Substitutions in a nanobody against a cytochrome c domain-containing protein

Target, cytochrome c domain-containing protein: MQLPAEAVAATVLIEVVRISALPTRRGVPYPGPVVAHWAGSEADAALVLIESLPGSEQHRCGFSPGWSIRAYGDSLDLALFEAAFCFTCHEVRMQGPAVPPALATQFFDPGALSAQTLLSLFRKAAP

Starting nanobody (VHH), numbered sequentially along the chain: EVQLVESGGGLVEAGGSLRLSCVASGLTSSLGVMAWFRQVPGQEREFVSHILWDYGRTYYADSVKGRFTISRDNAKNAMYLQMNELKPDDTAVYYCAAGGLLVITIGNPEDFDFWGQGTQVTVSS

Here is the predicted structure of the unmutated complex.
């Protein structure tokens, strides 16, 4: 999976959101409680894990994301990007000022070890 | 060894204010996360608030949002809890806790490695 390289390099904090609903319009953050945060080397490791997700082909599915991550740089005022993960749809949707349109929607192999590891981290944060 | 010492508890009338302090000592590295929990006898510890030490980002339980403010002083290795609009339901022993930069589930006391002795807050009607 590809992430915005400059945003990845600038990230110092990741918030994990347990998504409660789809946003009312494009560009609005996914609603839900922040259930965990990953900072410093833990943020770096999480981004490496996400980048290691193998790509897969699109399949037809109603996007129903369970978790998102919000990545922050030094300012912490505005997220560099948000990535919402649908493990049922094997789909990631990204938004934010650092996200080029070409990276906004990507698909991943849910059977891969990296995908299972990421899902385990999300479930640990919000059992 | 890290040691946490709370202070500032006491008796206050409903609608009043208190400021709790927690001073950390014995540090070998920067603090990761510092938190306030509270406990009523016979109940489990309840999350109140925490702060990511290096970043200053704060999180609150819904029951205290808008009334309580967590803050830090890096130079003193001190964390504070400003408690305003106190209610009888806020009566508890308040604990300071600290943990590293590892993945933390917000509100889970098991994620914290170090704990203070507690300070009693009593809110009278």
């Amino acid at each position: 999976m590809q992430l915005p390289a400059e945003a990845v390099a600038a990230t110092v904090l990741i918030e994990v959101v347990r998504i409660s609903a789809l946003p009312t319009r494009r560009g609005v953050p996914y609603p839900g409680p922040v259930v965990a945060h990953w900072a410093g080397s833990e943020a770096d490791a999480a981004l490496v894990l996400i980048e290691s997700l193998p790509g897969s082909e699109q399949h037809r599915c109603g996007f129903s994301p369970g978790w998102s991550i919000r990545a922050y740089g030094d300012s912490l005022d505005l997220a560099l990007f948000e990535a919402a993960f649908c493990f049922t749809c094997h789909e990631v949707r990204m938004q934010g000022p650092a996200v080029p349109p070409a990276l906004a929607t990507q698909f991943f192999d849910p059977g891969a070890l990296s995908a299972q590891t990421l899902l385990s981290l999300f479930r640990k944060a919000a059992p | 060894e890290v040691q946490l010492v709370e202070s500032g508890g006491g008796l206050v009338e409903a609608g009043g204010s208190l400021r709790l302090s927690c001073v950390a000592s014995g540090l070998t590295s920067s603090l990761g996360v510092m938190a306030w929990f509270r406990q009523v006898p016979g109940q489990e510890r309840e999350f109140v608030s925490h702060i990511l030490w290096d970043y200053g980002r704060t999180y609150y339980a819904d029951s205290v949002k808008g009334r309580f403010t967590i803050s830090r002083d890096n130079a003193k290795n001190a964390m504070y809890l400003q408690m305003n609009e106190l209610k009888p339901d806020d009566t508890a022993v308040y604990y300071c806790a600290a943990g590293g930069l590892l993945v933390i589930t917000i509100g889970n006391p098991e994620d914290f490695d170090f704990w203070g002795q507690g300070t009693q807050v009593t809110v009278s009607s």

All structures and outcomes below were predicted by computation, and none was measured in an experiment.

1. The first candidate combined Y59N in CDR2 with L101D/I106K in CDR3. The starting design, which served as the reference, had no reliable placement on the target, so the old residues had no assignable contacts. The combination underperformed in silico and was dropped. It could not be placed with confidence either, leaving no structural explanation.

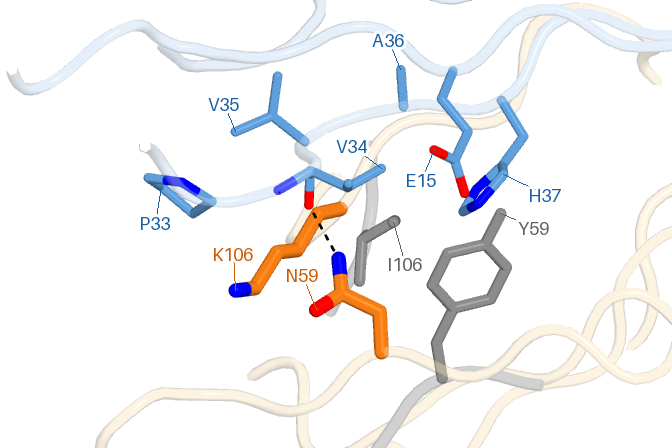
Binder substitutions Y59N/I106K near target E15 and P33 to H37, with old side chains in gray, new ones in orange and target residues in blue. In every panel, a dashed line is a polar contact in that particular model; the text counts only contacts that most of the models share.

2. I104E replaced a hydrophobic CDR3 residue, again without known contacts, with an acidic one. This candidate was predicted to bind far more tightly and became the reference. A defined complex emerged, in which binder E104 lay against K124 on a target helix and formed a salt bridge with it. That charge pair probably helped fix the loop in one orientation.

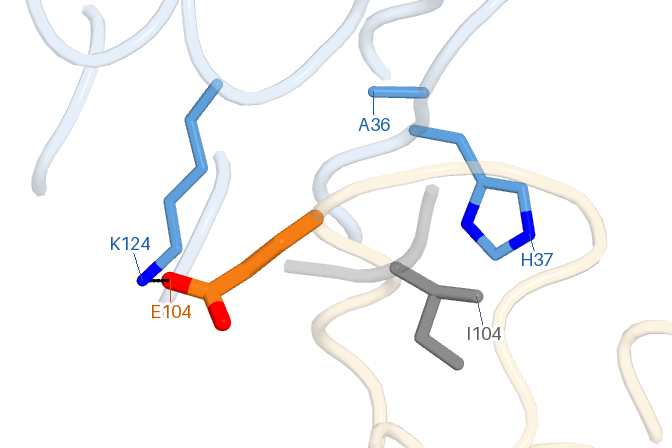
Binder substitution I104E with target A36, H37 and K124.

3. Y55R/E104S/I106L changed both CDR2 and CDR3. In the reference, binder Y55 rested on target V12 and A39, E104 paired with target K124, and I106 lay along target V34 to H37, with a main-chain hydrogen bond to V35. The set was computed to be highly unfavorable and was discarded. No dependable binding mode remained. Losing the salt bridge was a plausible cause, although the other substitutions could have contributed.

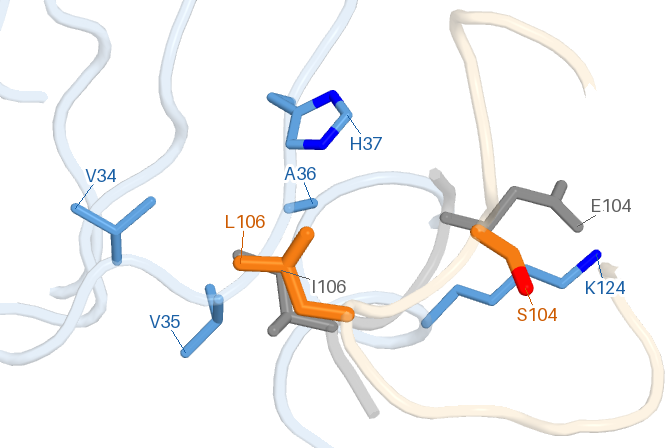
Binder E104S/I106L superimposed on the reference pose, beside target V34 to H37 and K124.

4. L52Y put an aromatic ring in CDR2, where the leucine had touched target strand residues L13 and H37. Predicted binding was much weaker, so the leucine stayed. The nanobody no longer had a clear position on the target, which suggested that the space beside H37 could not easily take a long, rigid tyrosine.

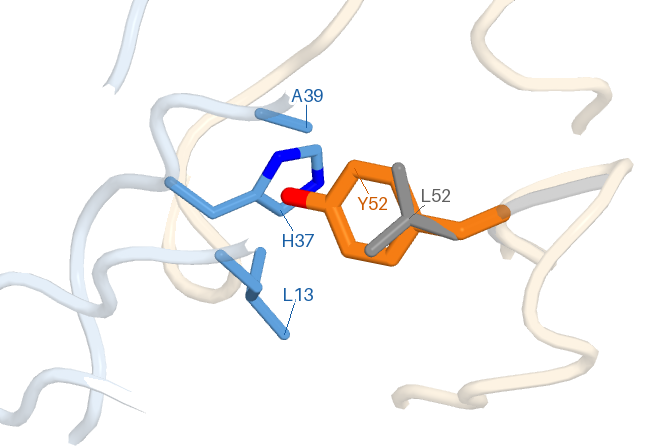
Binder L52Y overlaid on the reference pose, with target L13, H37 and A39.

5. L102I exchanged a CDR3 leucine, which sat against target W38 and E42, for its isomer. The candidate underperformed badly in silico and was set aside. Its placement became uncertain even though size and hydrophobicity had hardly changed. Isoleucine branches at the beta carbon, and bulk so close to the backbone may have disturbed the shape of the loop.

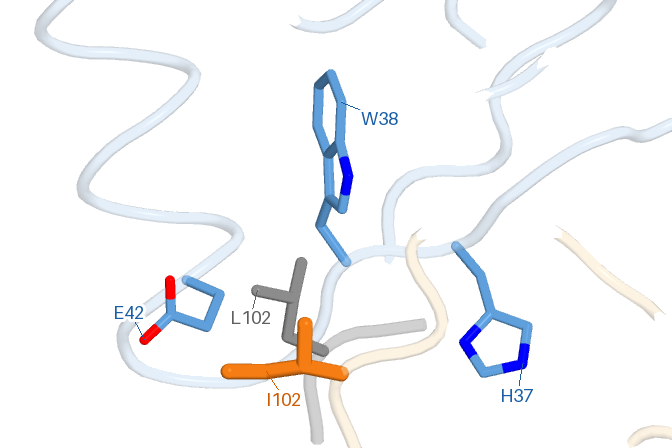
Binder substitution L102I beside target H37, W38 and E42.

6. L52V shortened the CDR2 side chain that contacted target L13 and H37. It was computed to be favorable and joined I104E in the reference. Binder V52 still met H37 but no longer reached L13, and binder R57 stopped packing against target Y72. A smaller residue may have eased crowding, but the contacts alone did not explain the gain.

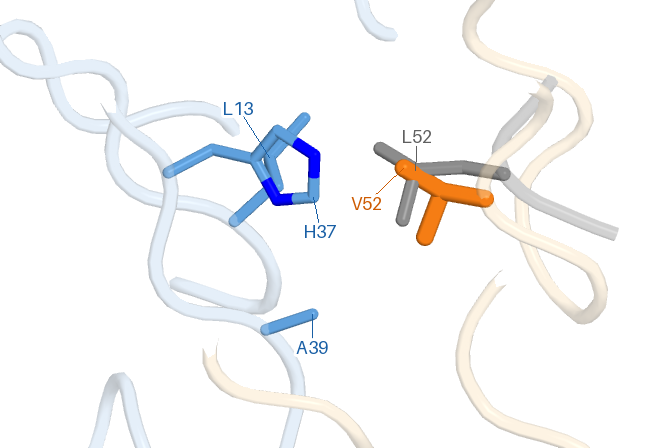
Binder substitution L52V with target L13, H37 and A39.

7. V103D introduced a carboxylate into CDR3, where the valine had leaned on target H37 and shared a backbone-to-backbone hydrogen bond with it. The candidate was predicted to bind far more weakly and was not kept. No trustworthy complex was obtained. A likely reason was the cost of stripping water from a charge in a closely packed spot.

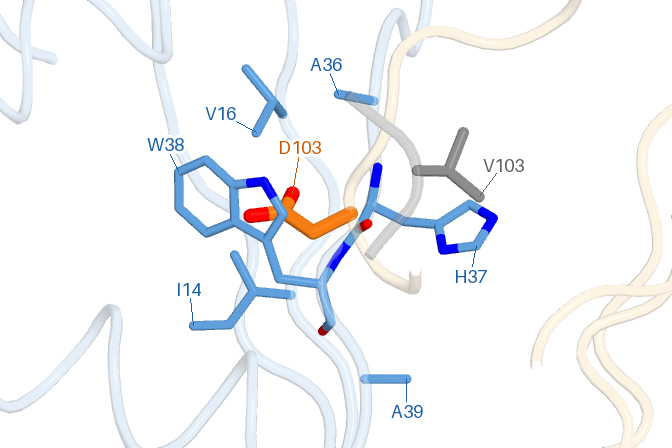
Binder V103D laid onto the reference pose, among target I14, V16 and A36 to A39.

8. V103T kept the branched shape of the valine on target H37 while swapping a methyl group for a hydroxyl. In silico it underperformed by a wide margin, and valine was retained. Binder T103 preserved the packing and the main-chain bond, and even added a hydrogen bond to the H37 backbone. The contacts therefore did not account for the loss, though the new bond may not have repaid desolvation of the hydroxyl.

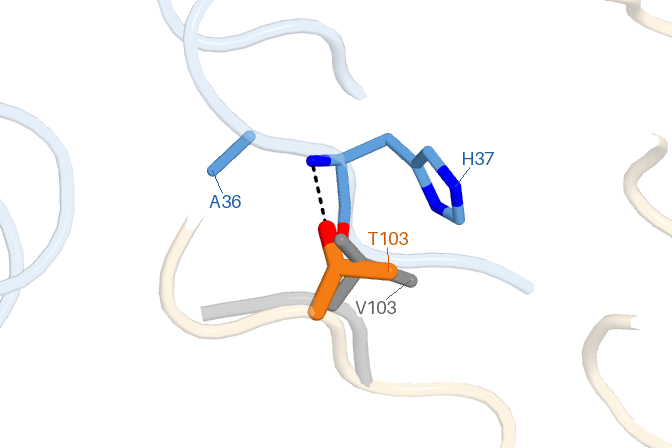
Binder substitution V103T next to target A36 and H37.

9. T105D altered the CDR3 threonine that hydrogen-bonded to the backbone of target K124. The substitution was computed to be unfavorable and was left behind. Binder D105 gave up that bond and rested against target A125, while binder Y59 gained contact with target V34. Possibly the negative charge sat poorly near the backbone carbonyls at the end of the target helix.

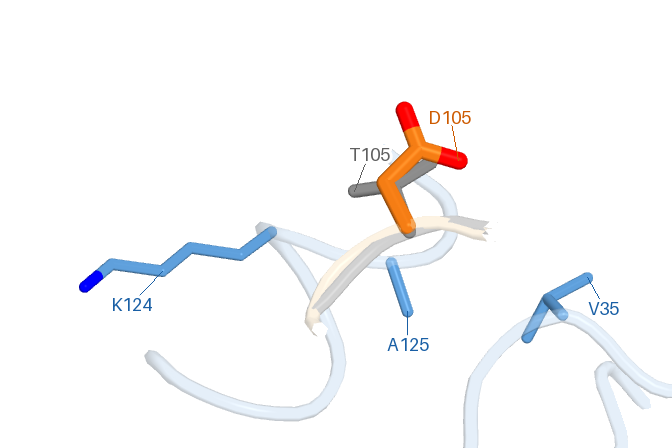
Binder substitution T105D with target V35, K124 and A125.

10. T105Q replaced the same threonine, bonded to the target K124 backbone, with a longer, neutral amide. This candidate outperformed the reference in silico and took its place, now carrying L52V/I104E/T105Q. Like aspartate, glutamine traded the hydrogen bond for contact with target A125. The difference between them thus probably lay in charge or reach, with glutamine covering the helix end without adding an acid beside binder E104.

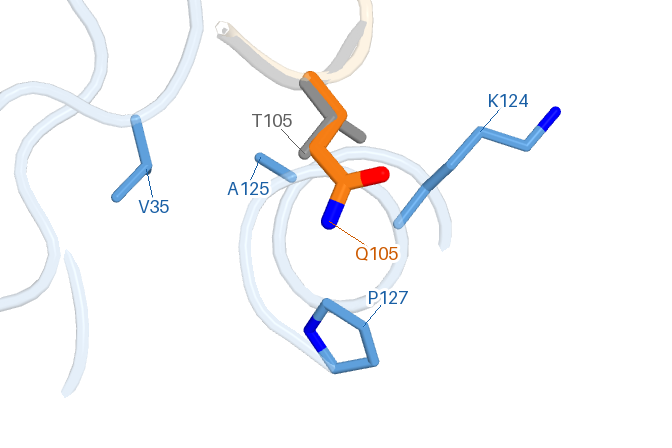
Binder substitution T105Q with target V35, K124, A125 and P127.

11. Y59F/L102A/I106Y came next. Binder Y59 had hydrogen-bonded to target E15 and touched E15, V34 and H37, while L102 contacted target W38 and E42, and I106 covered target V34 to H37. Binding was predicted to be much weaker, and the reference stood. The complex lost its defined arrangement. The missing hydroxyl, the shortened side chain at 102 and the bulky ring at 106 were all possible causes that could not be separated.

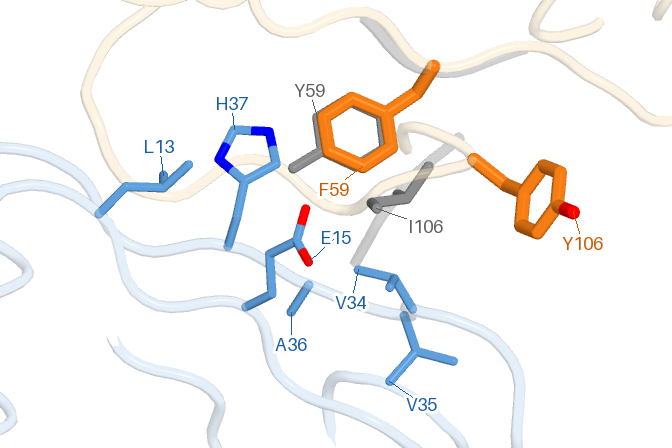
Binder Y59F/I106Y superimposed on the reference pose, with target L13, E15 and V34 to H37.

12. Y59G/E104N/I106N replaced the binder's partners for target E15, K124 and the V34 to H37 stretch, respectively. The combination was computed to be strongly unfavorable and was rejected. It yielded no credible docking geometry. Removing an aromatic ring, a charge pair and a hydrophobic side chain together presumably left too little to hold the loops on the target.

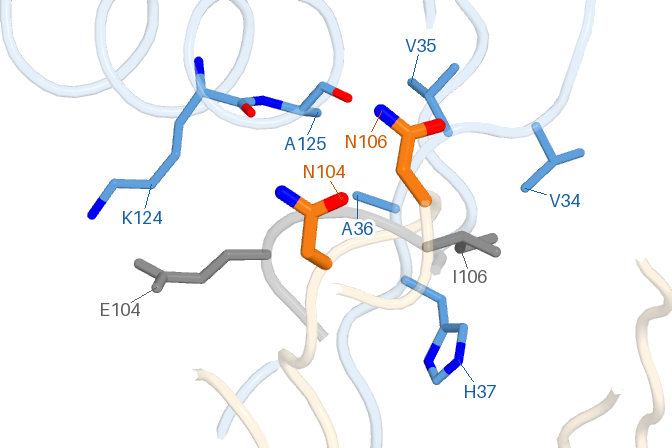
Binder E104N/I106N overlaid on the reference pose, near target V34 to H37, K124 and A125.

13. L102N put a small amide where the leucine had met target W38 and E42. The candidate underperformed in silico, so the reference kept its leucine. Binder N102 hydrogen-bonded to the target A39 backbone and still touched E42, but left W38. Its neighbor L101 lost contact with E42 and exchanged a main-chain bond with A39 for a backbone hydrogen bond to target H37. In CDR2, Y55 gained target L76, and R57 shifted its packing from target L13 to Y72. The new contacts apparently did not make up for those surrendered.

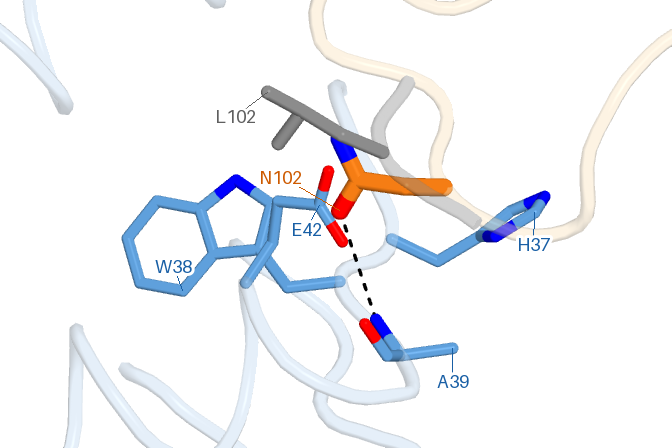
Binder substitution L102N with target H37, W38, A39 and E42.

14. V52F/Y59F/L102V changed the valine on target H37, the tyrosine bonded to target E15 and the leucine on target W38 and E42. This set was predicted to bind far more weakly and went no further. Binder F52 reached H37 and A39, and V102 kept the leucine's partners, but F59 lost the E15 bond and only grazed target V34. H37 also lost its hydrogen bond with binder H50 and its packing against binder V103. Crowding around H37 and the missing hydroxyl may both have mattered.

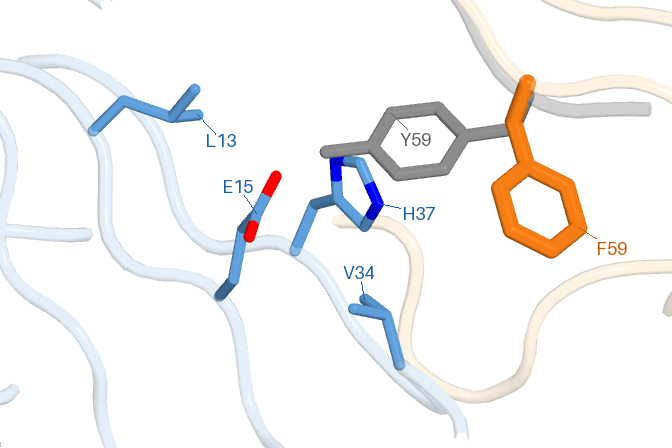
Binder substitution Y59F with target L13, E15, V34 and H37.

15. V103L enlarged the hydrophobic residue that lay on target H37 and paired with its backbone. The computed effect was very unfavorable, and V103 remained. Leucine preserved both interactions, but binder I106 came away from H37 and binder R57 lost its hydrogen bond to target Y72. Taken with aspartate and threonine, this suggested that the site needed both the small size and the nonpolar surface of valine.

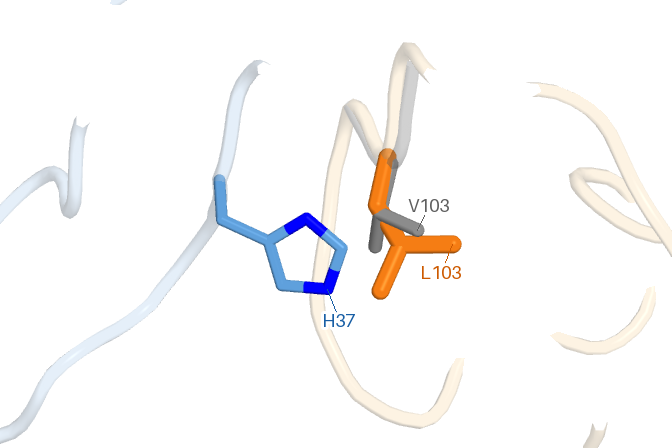
Binder substitution V103L against target H37.

16. V52L/Y55W/L102N restored the original leucine at 52, enlarged the ring at 55 and placed an amide at 102. The old residues had touched target H37, V12, and W38 with E42, respectively. The candidate was predicted to bind more tightly and became the reference. Binder L52 stayed on H37, while W55 lay against target L76 and hydrogen-bonded to the backbone of target D74. N102 again bonded to the target A39 backbone and touched E42. Binder L101 rearranged as in candidate 13 and also picked up target L13, which R57 released. Since L102N alone had been unfavorable and valine had beaten leucine at 52, tryptophan's hold on the target loop was a plausible source of the gain. It was never tried alone, however, and the substitutions may have depended on one another.

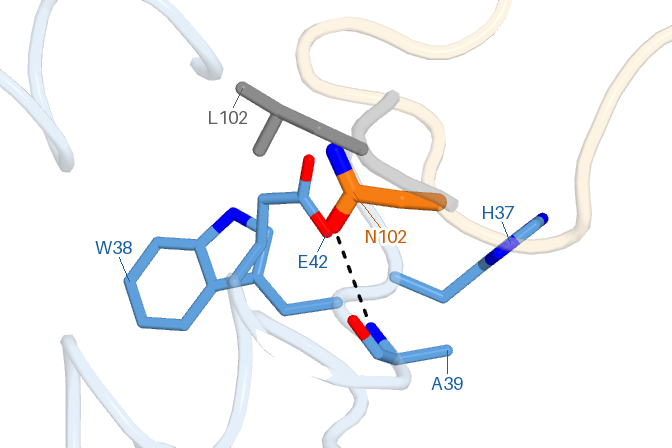
Binder L102N within the combined candidate, beside target H37, W38, A39 and E42.

Candidate 16 was the best design overall. It differed from the start by Y55W/L102N/I104E/T105Q, had a confidently modelled interface and was predicted to bind far more tightly.

Final nanobody: EVQLVESGGGLVEAGGSLRLSCVASGLTSSLGVMAWFRQVPGQEREFVSHILWDWGRTYYADSVKGRFTISRDNAKNAMYLQMNELKPDDTAVYYCAAGGLNVEQIGNPEDFDFWGQGTQVTVSS

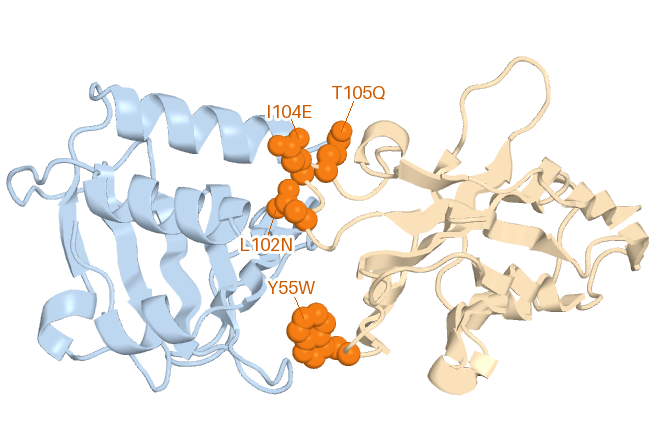
The whole final complex, with the target in pale blue, the binder in pale orange and the side chains that differ from the start as orange spheres.

The predictions favored a binder whose CDR3 ran along target V34 to A39, with V103 and I106 pairing backbone to backbone with H37 and V35. An acid at binder 104, facing target K124, was the single change that first gave a defined complex. Position 103 did best with compact, nonpolar valine, and 105 with a long, neutral amide against target A125. Isoleucine remained the safest choice at 106, although it was only replaced in combinations. Position 102 accepted leucine, or asparagine in the company of L52 and W55.

In CDR2, the predictions favored an aliphatic residue at 52 beside target H37 and, within the final combination, tryptophan at 55 against target D74 and L76. The final model also relied on polar contacts from unchanged binder residues: H50 with target H37, Y59 with target E15, and R57 with target E15, Y72 and the L76 backbone. The computed results argued against aromatic rings at 52, beta branching at 102, polar or larger residues at 103, aspartate at 105, and combinations that removed the Y59 hydroxyl or the E104 charge.